# Designing a minibinder for a putative pterin-4-alpha-carbinolamine dehydratase

The target is a putative pterin-4-alpha-carbinolamine dehydratase from Gammaproteobacteria.

Target sequence: MAKQLIQQTCEACSAGAPTLSEQELADALTQLPEWRVVKTGSISLLEKAFSFSNFIEAVHFANAVAKIAEEVNHHPTLVVEWGRVKVQWWTHKIGGIHRNDAIMAAKTDRLFSN

Starting binder: GVELIIRWDEEGVAIIIFIYRVPGREPTPEDIEEAKRLFEEMKKYLEEEYKGAPKLRIELVIEN

Predicted complex (target, then binder):
């Protein structure tokens, strides 16, 4: 990728949009430390767990992720438990991983670092 | 323990599932009252946090 994911902007995703190719996904993952591709049934998604000191700090992070998701109208699944948030990005419309998911994964990492 | 699952449906409705777990045993009436109290506190907080959302559903689940 010539342009870093964190610098990119989500775009509208049509129902016919392709998932990322294996090469595109591999390239994206070079910028997404500790994110994994997980397959659940027929769906592939990007997943990472983030650690915190307690439950309320985990809730605060989940809400921050929800806020950036709402700003671009592209939403993850968030699983919040004591000291941990698991974030899952995928695109329902195509049942898999779109470039938007990789972009949002990078922006999720930025929230954790800040 | 407590777990929250936050997801959105295809229409953009935020769905929050508050799960209260009592590992290894059946919930007692006291467990159920605690779960309800914590749920109501969390629900009020989440309703304020998500008040700009077009629709929000918050549900309580009690599991062992």
């Amino acid at each position: 990728m010539a342009k870093q994911l964190i610098q990119q902007t989500c775009e509208a995703c049509s129902a016919g949009a392709p998932t990322l190719s294996e090469q595109e996904l591999a390239d994206a993952l070079t910028q997404l430390p500790e994110w994994r591709v997980v397959k659940t049934g027929s769906i592939s998604l990007l997943e990472k767990a983030f650690s915190f000191s307690n439950f309320i700090e985990a809730v605060h992070f989940a809400n921050a992720v929800a806020k950036i998701a709402e700003e671009v109208n592209h939403h993850p699944t968030l699983v919040v438990e004591w000291g941990r948030v698991k974030v899952q990005w995928w695109t329902h419309k195509i049942g898999g991983i779109h470039r938007n998911d990789a972009i949002m994964a990078a922006k999720t990492d930025r929230l954790f670092s800040n | 323990g407590v777990e929250l699952i936050i997801r959105w449906d295809e229409e953009g409705v935020a769905i929050i599932i508050f799960i209260y777990r009592v590992p290894g045993r059946e919930p007692t009436p006291e467990d159920i009252e605690e779960a309800k109290r914590l749920f109501e506190e969390m629900k009020k907080y989440l309703e304020e946090e998500y008040k700009g959302a077009p629709k929000l559903r918050i549900e309580l689940v009690i599991e062992n």

All structures and effects on binding described here are computed, not measured.

## Design 1

Q: What does Y50→L do in the binder's helix?

A: It is predicted to weaken binding greatly. Y50 hydrogen-bonds to target N63 and rests against target A66. Leucine cannot make that side-chain bond, which may matter in this background, but the model cannot place the new binder reliably. The starting design remains the parent.

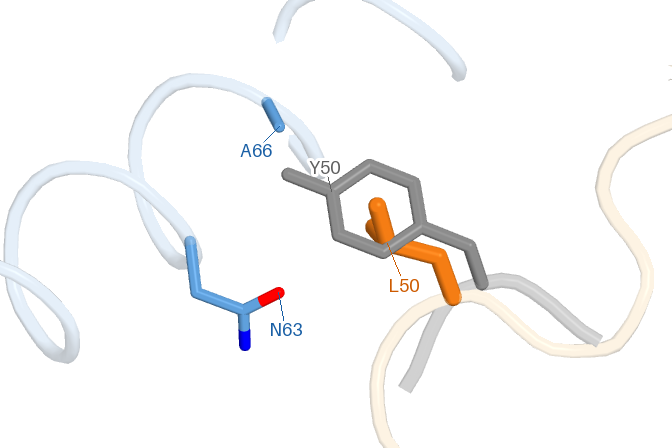
Y50→L beside target N63 and A66, with the old side chain gray, the new one orange and target residues blue. These views use one predicted model apiece and draw its polar contacts as dashes; the text goes by what most predictions agree on, which may be fewer bonds.

## Design 2

Q: How do E3→R, I6→A and R7→K fare in the binder's first strand?

A: The modelled interface deteriorates sharply, leaving the docking uncertain. In the parent, E3 contacts target V79, R7 grazes target P76 and T77, and I6 meets target L78 through both side chain and backbone hydrogen bonding. Alanine probably leaves a hydrophobic gap, though the changes cannot be judged separately.

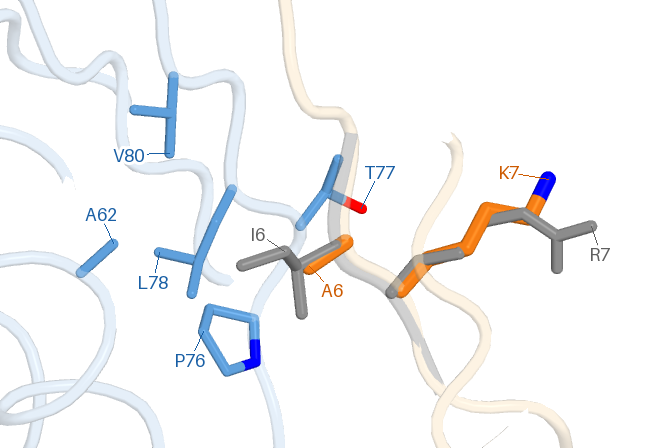
I6→A and R7→K near target P76, T77 and L78.

## Design 3

Q: What happens with L4→Y in the same strand?

A: The design is far less likely to bind, by the model, and has no dependable placement. L4 nestles against target F55 and V80, and its backbone hydrogen-bonds to that valine. A bulky ring with a polar tip may not fit this hydrophobic spot.

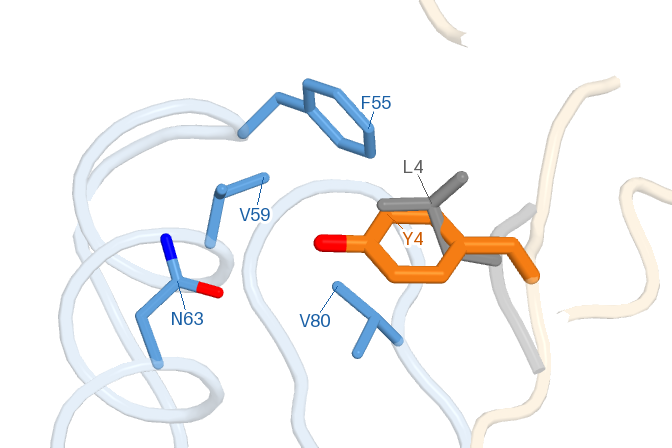
L4→Y among target F55, V59 and V80.

## Design 4

Q: What comes of A14→L in the binder's second strand?

A: It is predicted to strengthen binding, and this design becomes the parent. Neither side chain contacts the target steadily, so the effect is presumably indirect. Binder W8 gains a hydrogen bond to target E70 while leaving target L78, and binder R7 settles against target T77. Leucine may help position the neighboring strand.

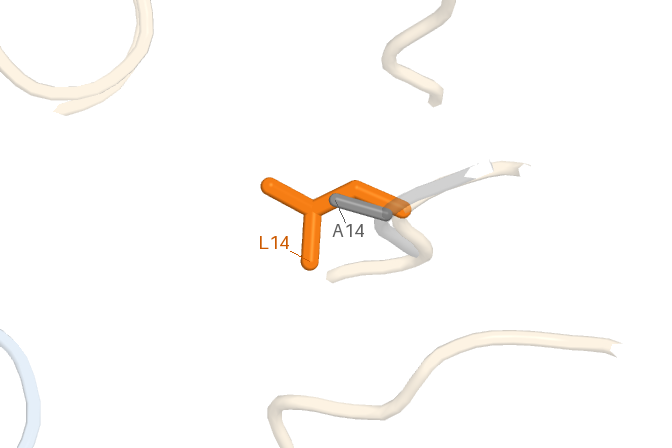
A14→L, with no target residue close enough to draw.

## Design 5

Q: How does I6→S affect the first strand?

A: Binding is predicted to be much weaker, with no trustworthy arrangement of the complex. Serine has the backbone groups to pair with target L78, but is too small and polar to replace isoleucine's packing there. Together with design 2, this suggests that position 6 needs hydrophobic bulk.

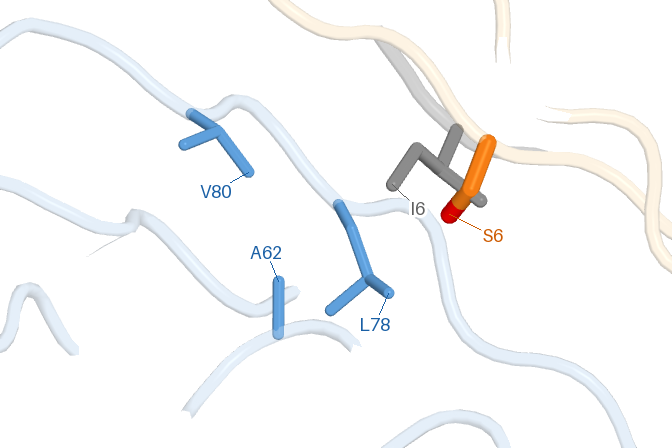
I6→S near target A62, L78 and V80.

## Design 6

Q: What follows from K44→A in the binder's helix and A53→I in a loop?

A: The modelled interface improves, and both changes are carried forward. Position 44 has no lasting target contact either way, whereas I53 reaches target E70, as alanine did not. Binder W8 now also lies against that glutamate, and binder E49 against target K67, while binder R7 and E10 lose contact with target T77 and H92, respectively. The added packing may help, but neither change is tested alone.

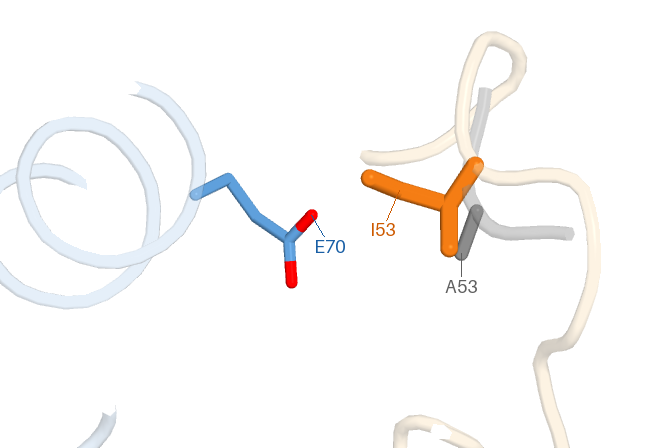
A53→I beside target E70.

## Design 7

Q: What do E3→M and Y50→L do together?

A: The design is inferior by the score, so the parent stays. M3 spans target V79 and E81, where glutamate met only the valine. L50 still touches target N63 but lacks tyrosine's hydrogen bond to it and contact with target A66. Binder Y45 also loses its bond to target N63, and binder E49 trades its packing for a backbone hydrogen bond to target K67. The polar losses may outweigh the gains.

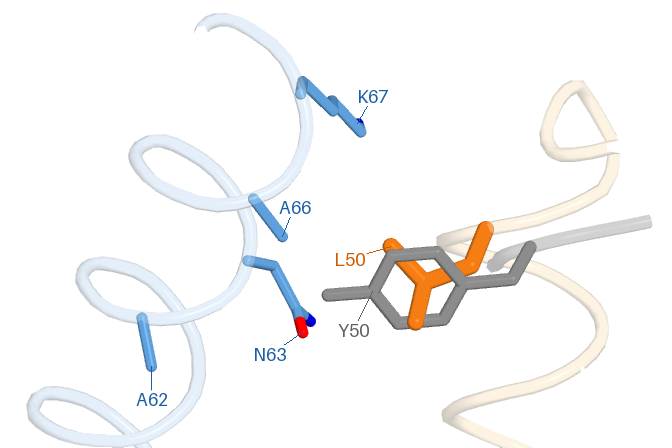
Y50→L near target N63, A66 and K67.

## Design 8

Q: How does the first strand respond to I5→L and R7→I?

A: The binder is predicted to bind more weakly. Position 5 only skims the target strand with either residue. I7 sits against target T77, which arginine merely brushed, and binder E3 shifts from target V79 to E81. These contacts do not clearly explain the decline.

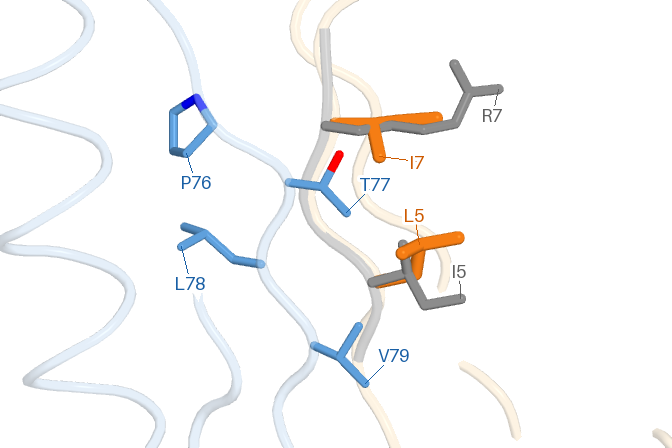
I5→L and R7→I along target P76, T77, L78 and V79.

## Design 9

Q: What is the effect of L4→M in the binder's strand with M42→Q in its helix?

A: The modelled interface deteriorates greatly. Both original residues lean on target F55. M4 retains its packing and backbone bond with target V80 but turns from F55 to target V59, while polar Q42 hardly reaches the patch. Binder F18 picks up contact with target F55, and binder Y45 loses its bond to target N63. Poorer hydrophobic cover of the target's ring is a plausible cause.

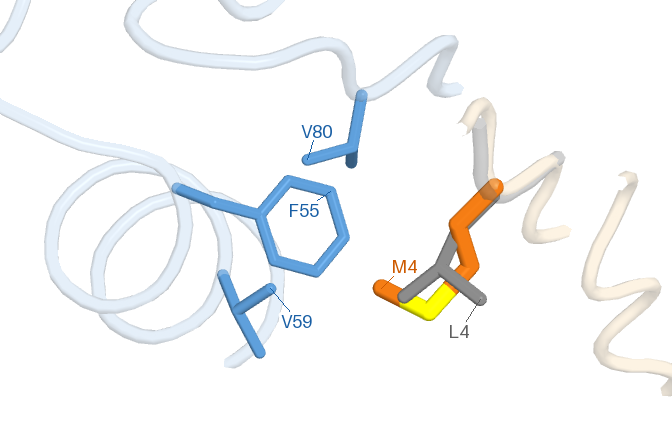
L4→M among target F55, V59 and V80.

## Design 10

Q: What if E3→M and Y50→L come with E33→A in the binder's helix?

A: The design is less likely to bind than the parent, by the model. The contacts resemble those of design 7, including the lost hydrogen bonds to target N63, although L50 also reaches target K67. Position 33 has no regular target contact before or after, and alanine there does not rescue the pair.

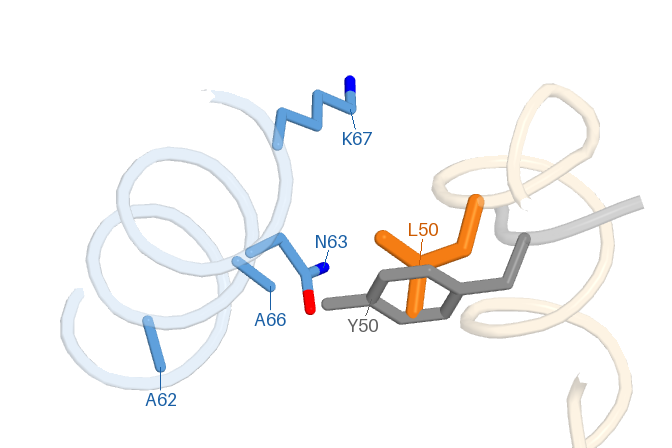
Y50→L beside target N63, A66 and K67.

## Design 11

Q: How do W8→T in the binder's strand and L46→T in its helix turn out?

A: They are predicted to weaken binding severely, and the model finds no convincing complex. W8 lies against target A66, E70, H75 and P76 and hydrogen-bonds to E70, whereas L46 only grazes target N63. Losing the broad indole ring is the likelier cause, though threonine may also destabilize the helix.

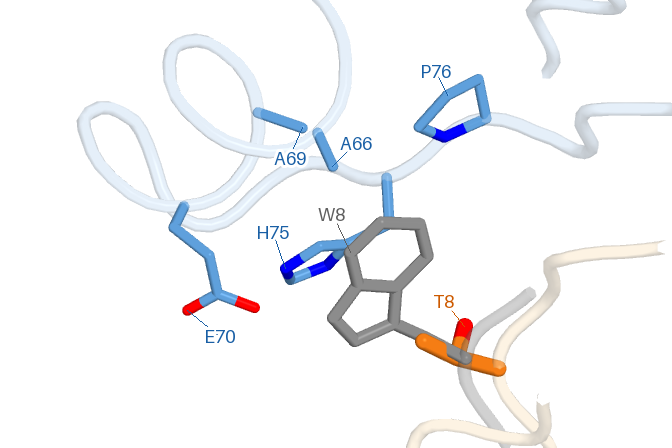
W8→T near target A66, E70, H75 and P76.

## Design 12

Q: What about V2→F in the binder's first strand with M42→S in its helix?

A: The result is far inferior by the score, and its binding geometry is unresolved. V2 and M42 both touch target F55. Phenylalanine may crowd that ring, while serine removes hydrophobic cover. As in design 9, a polar residue at 42 accompanies a large drop, but again alongside another change.

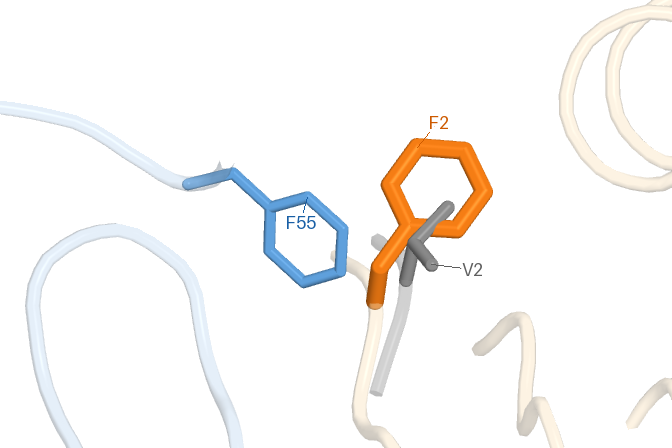
V2→F beside target F55.

## Design 13

Q: What if E3→M and Y50→L come with L38→Q in the binder's helix?

A: This design is predicted to bind more tightly and becomes the parent. M3 spans target V79 and E81, and L50 meets target N63 and K67. Binder Y45 and position 50 again lose their bonds to target N63, but binder E49 now hydrogen-bonds to target H60 and N63, and binder M42 reaches target V59.

Only L38→Q separates this from design 7, so it makes the difference in this background. Neither L38 nor Q38 holds a target contact; the change may shift the helix so that E49 replaces the missing polar interactions.

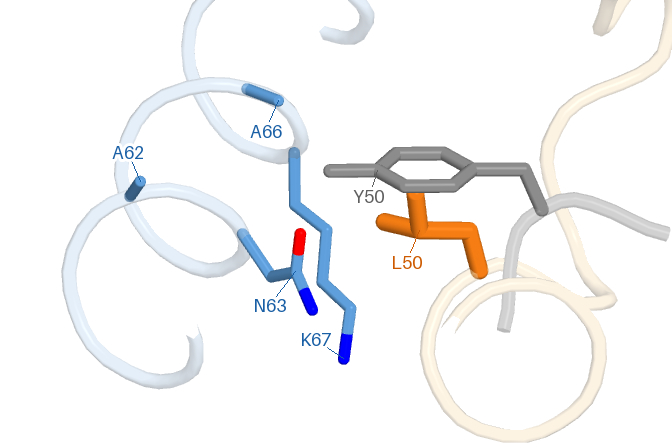
Y50→L next to target N63, A66 and K67.

## Design 14

Q: What do I5→M and L14→N do in the binder's strands?

A: Predicted binding weakens drastically, and the binder's position becomes uncertain. In the parent, I5 just brushes target L78, and L14 skims target A66 and E70. Such light contacts explain little. Polar asparagine may undo the indirect support inferred in design 4, though methionine could contribute.

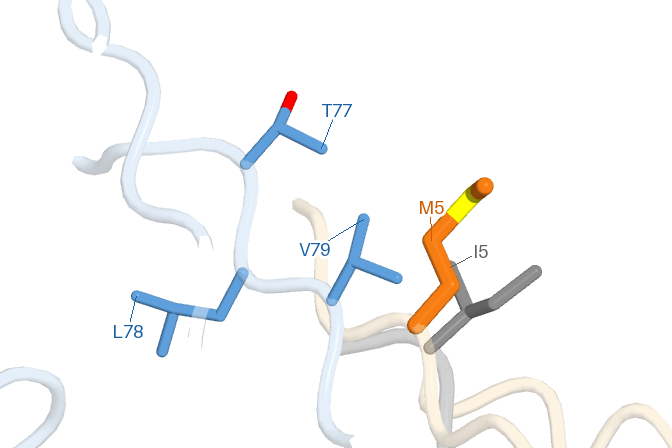
I5→M near target T77, L78 and V79.

## Design 15

Q: How does I53→V in the binder's loop compare?

A: The modelled interface deteriorates. Valine still touches target E70, but binder E49 loses its hydrogen bonds to target H60 and N63. Isoleucine's extra carbon may help hold the adjoining helix in place.

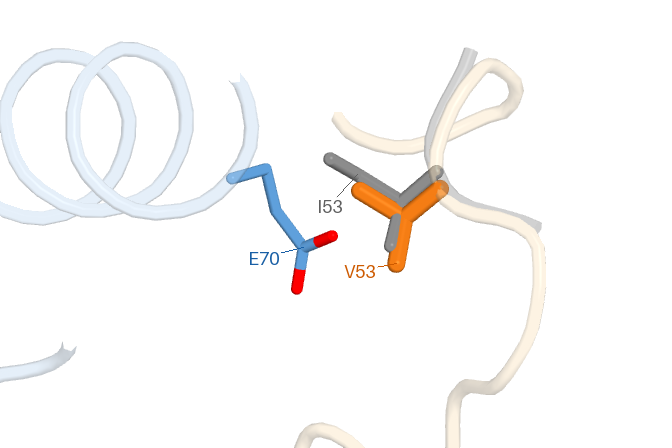
I53→V beside target E70.

## Design 16

Q: What results from L46→Y and E49→L in the binder's helix?

A: The design is predicted to bind more weakly. Y46 hydrogen-bonds to target N63, which leucine only brushed, and binder Y45 regains its bond there. However, L49 loses glutamate's bonds to target H60, N63 and K67. Binder L4 and M42 also leave target V59, and binder W8 leaves target A69. The new bonds apparently do not compensate.

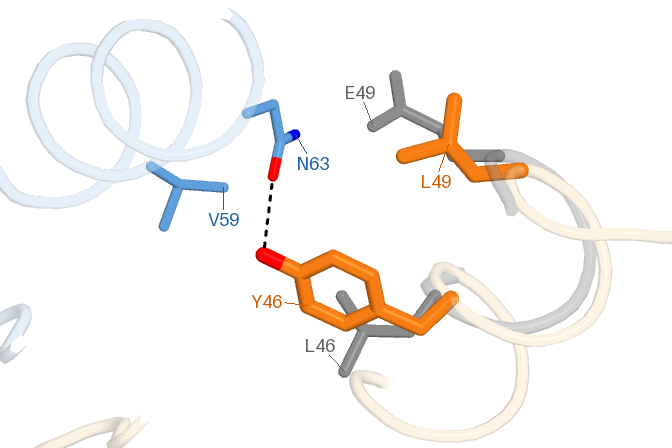
E49→L and L46→Y near target V59 and N63, with the old binder laid onto the new pose.

## Design 17

Q: How do W8→F in the binder's strand and P54→K in its loop fare?

A: By the model, binding becomes much less likely. F8 keeps target H75 and P76 but loses target A66, A69 and E70, consistent with a smaller ring lacking a hydrogen-bond donor. K54 gives up proline's faint contact with target E70, and binder E49 loses its bonds to target H60 and N63. Either change could contribute.

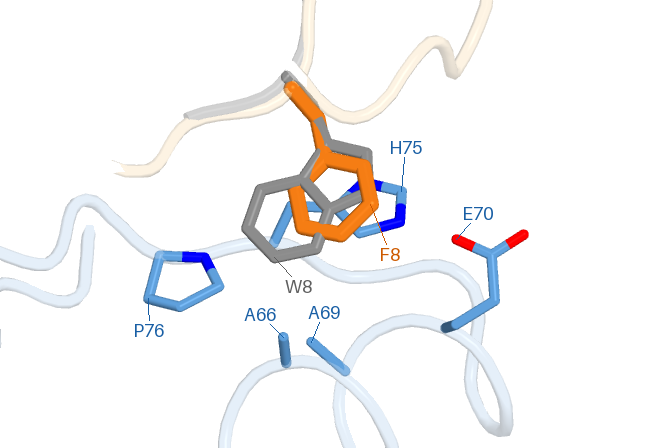
W8→F among target A66, A69, E70, H75 and P76.

## What this target wants from a binder

Design 13 is the best overall, far superior to the start by the score, with a confidently predicted interface. It carries E3→M, A14→L, L38→Q, K44→A, Y50→L and A53→I.

Final binder: GVMLIIRWDEEGVLIIIFIYRVPGREPTPEDIEEAKRQFEEMKAYLEEELKGIPKLRIELVIEN

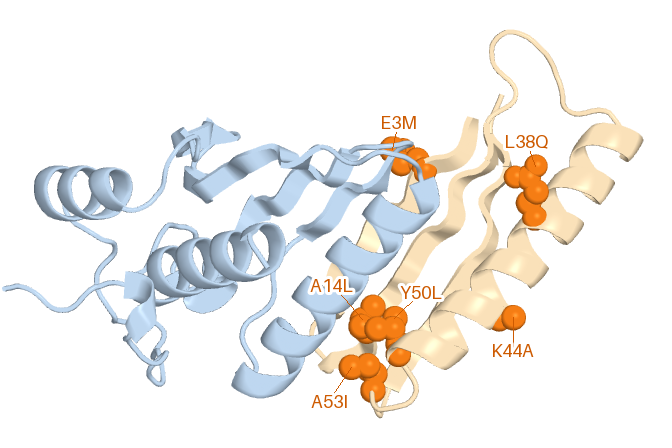
The final complex, with the target pale blue, the binder pale orange and side chains that differ from the start as orange spheres.

The predictions favor a binder strand that pairs with target L78 and V80 through aliphatic I6 and L4. Hydrophobic binder residues V2, L4, M42 and Y45 cover the patch formed by target F55, I56 and V59. Binder W8 supplies a broad ring and a hydrogen-bond donor by target E70, with binder I53 alongside.

Target H60 and N63 appear to want a polar partner, here binder E49. Binder L50 is favored only in the company of M3 and Q38, and both Q38 and L14 seem to act indirectly.

The predictions argue against tyrosine at binder position 4, small or polar residues at 6, and valine at 53. Less certainly, because other changes came with them, they disfavor smaller residues at 8, polar ones at 14 or 42, and leucine at 49.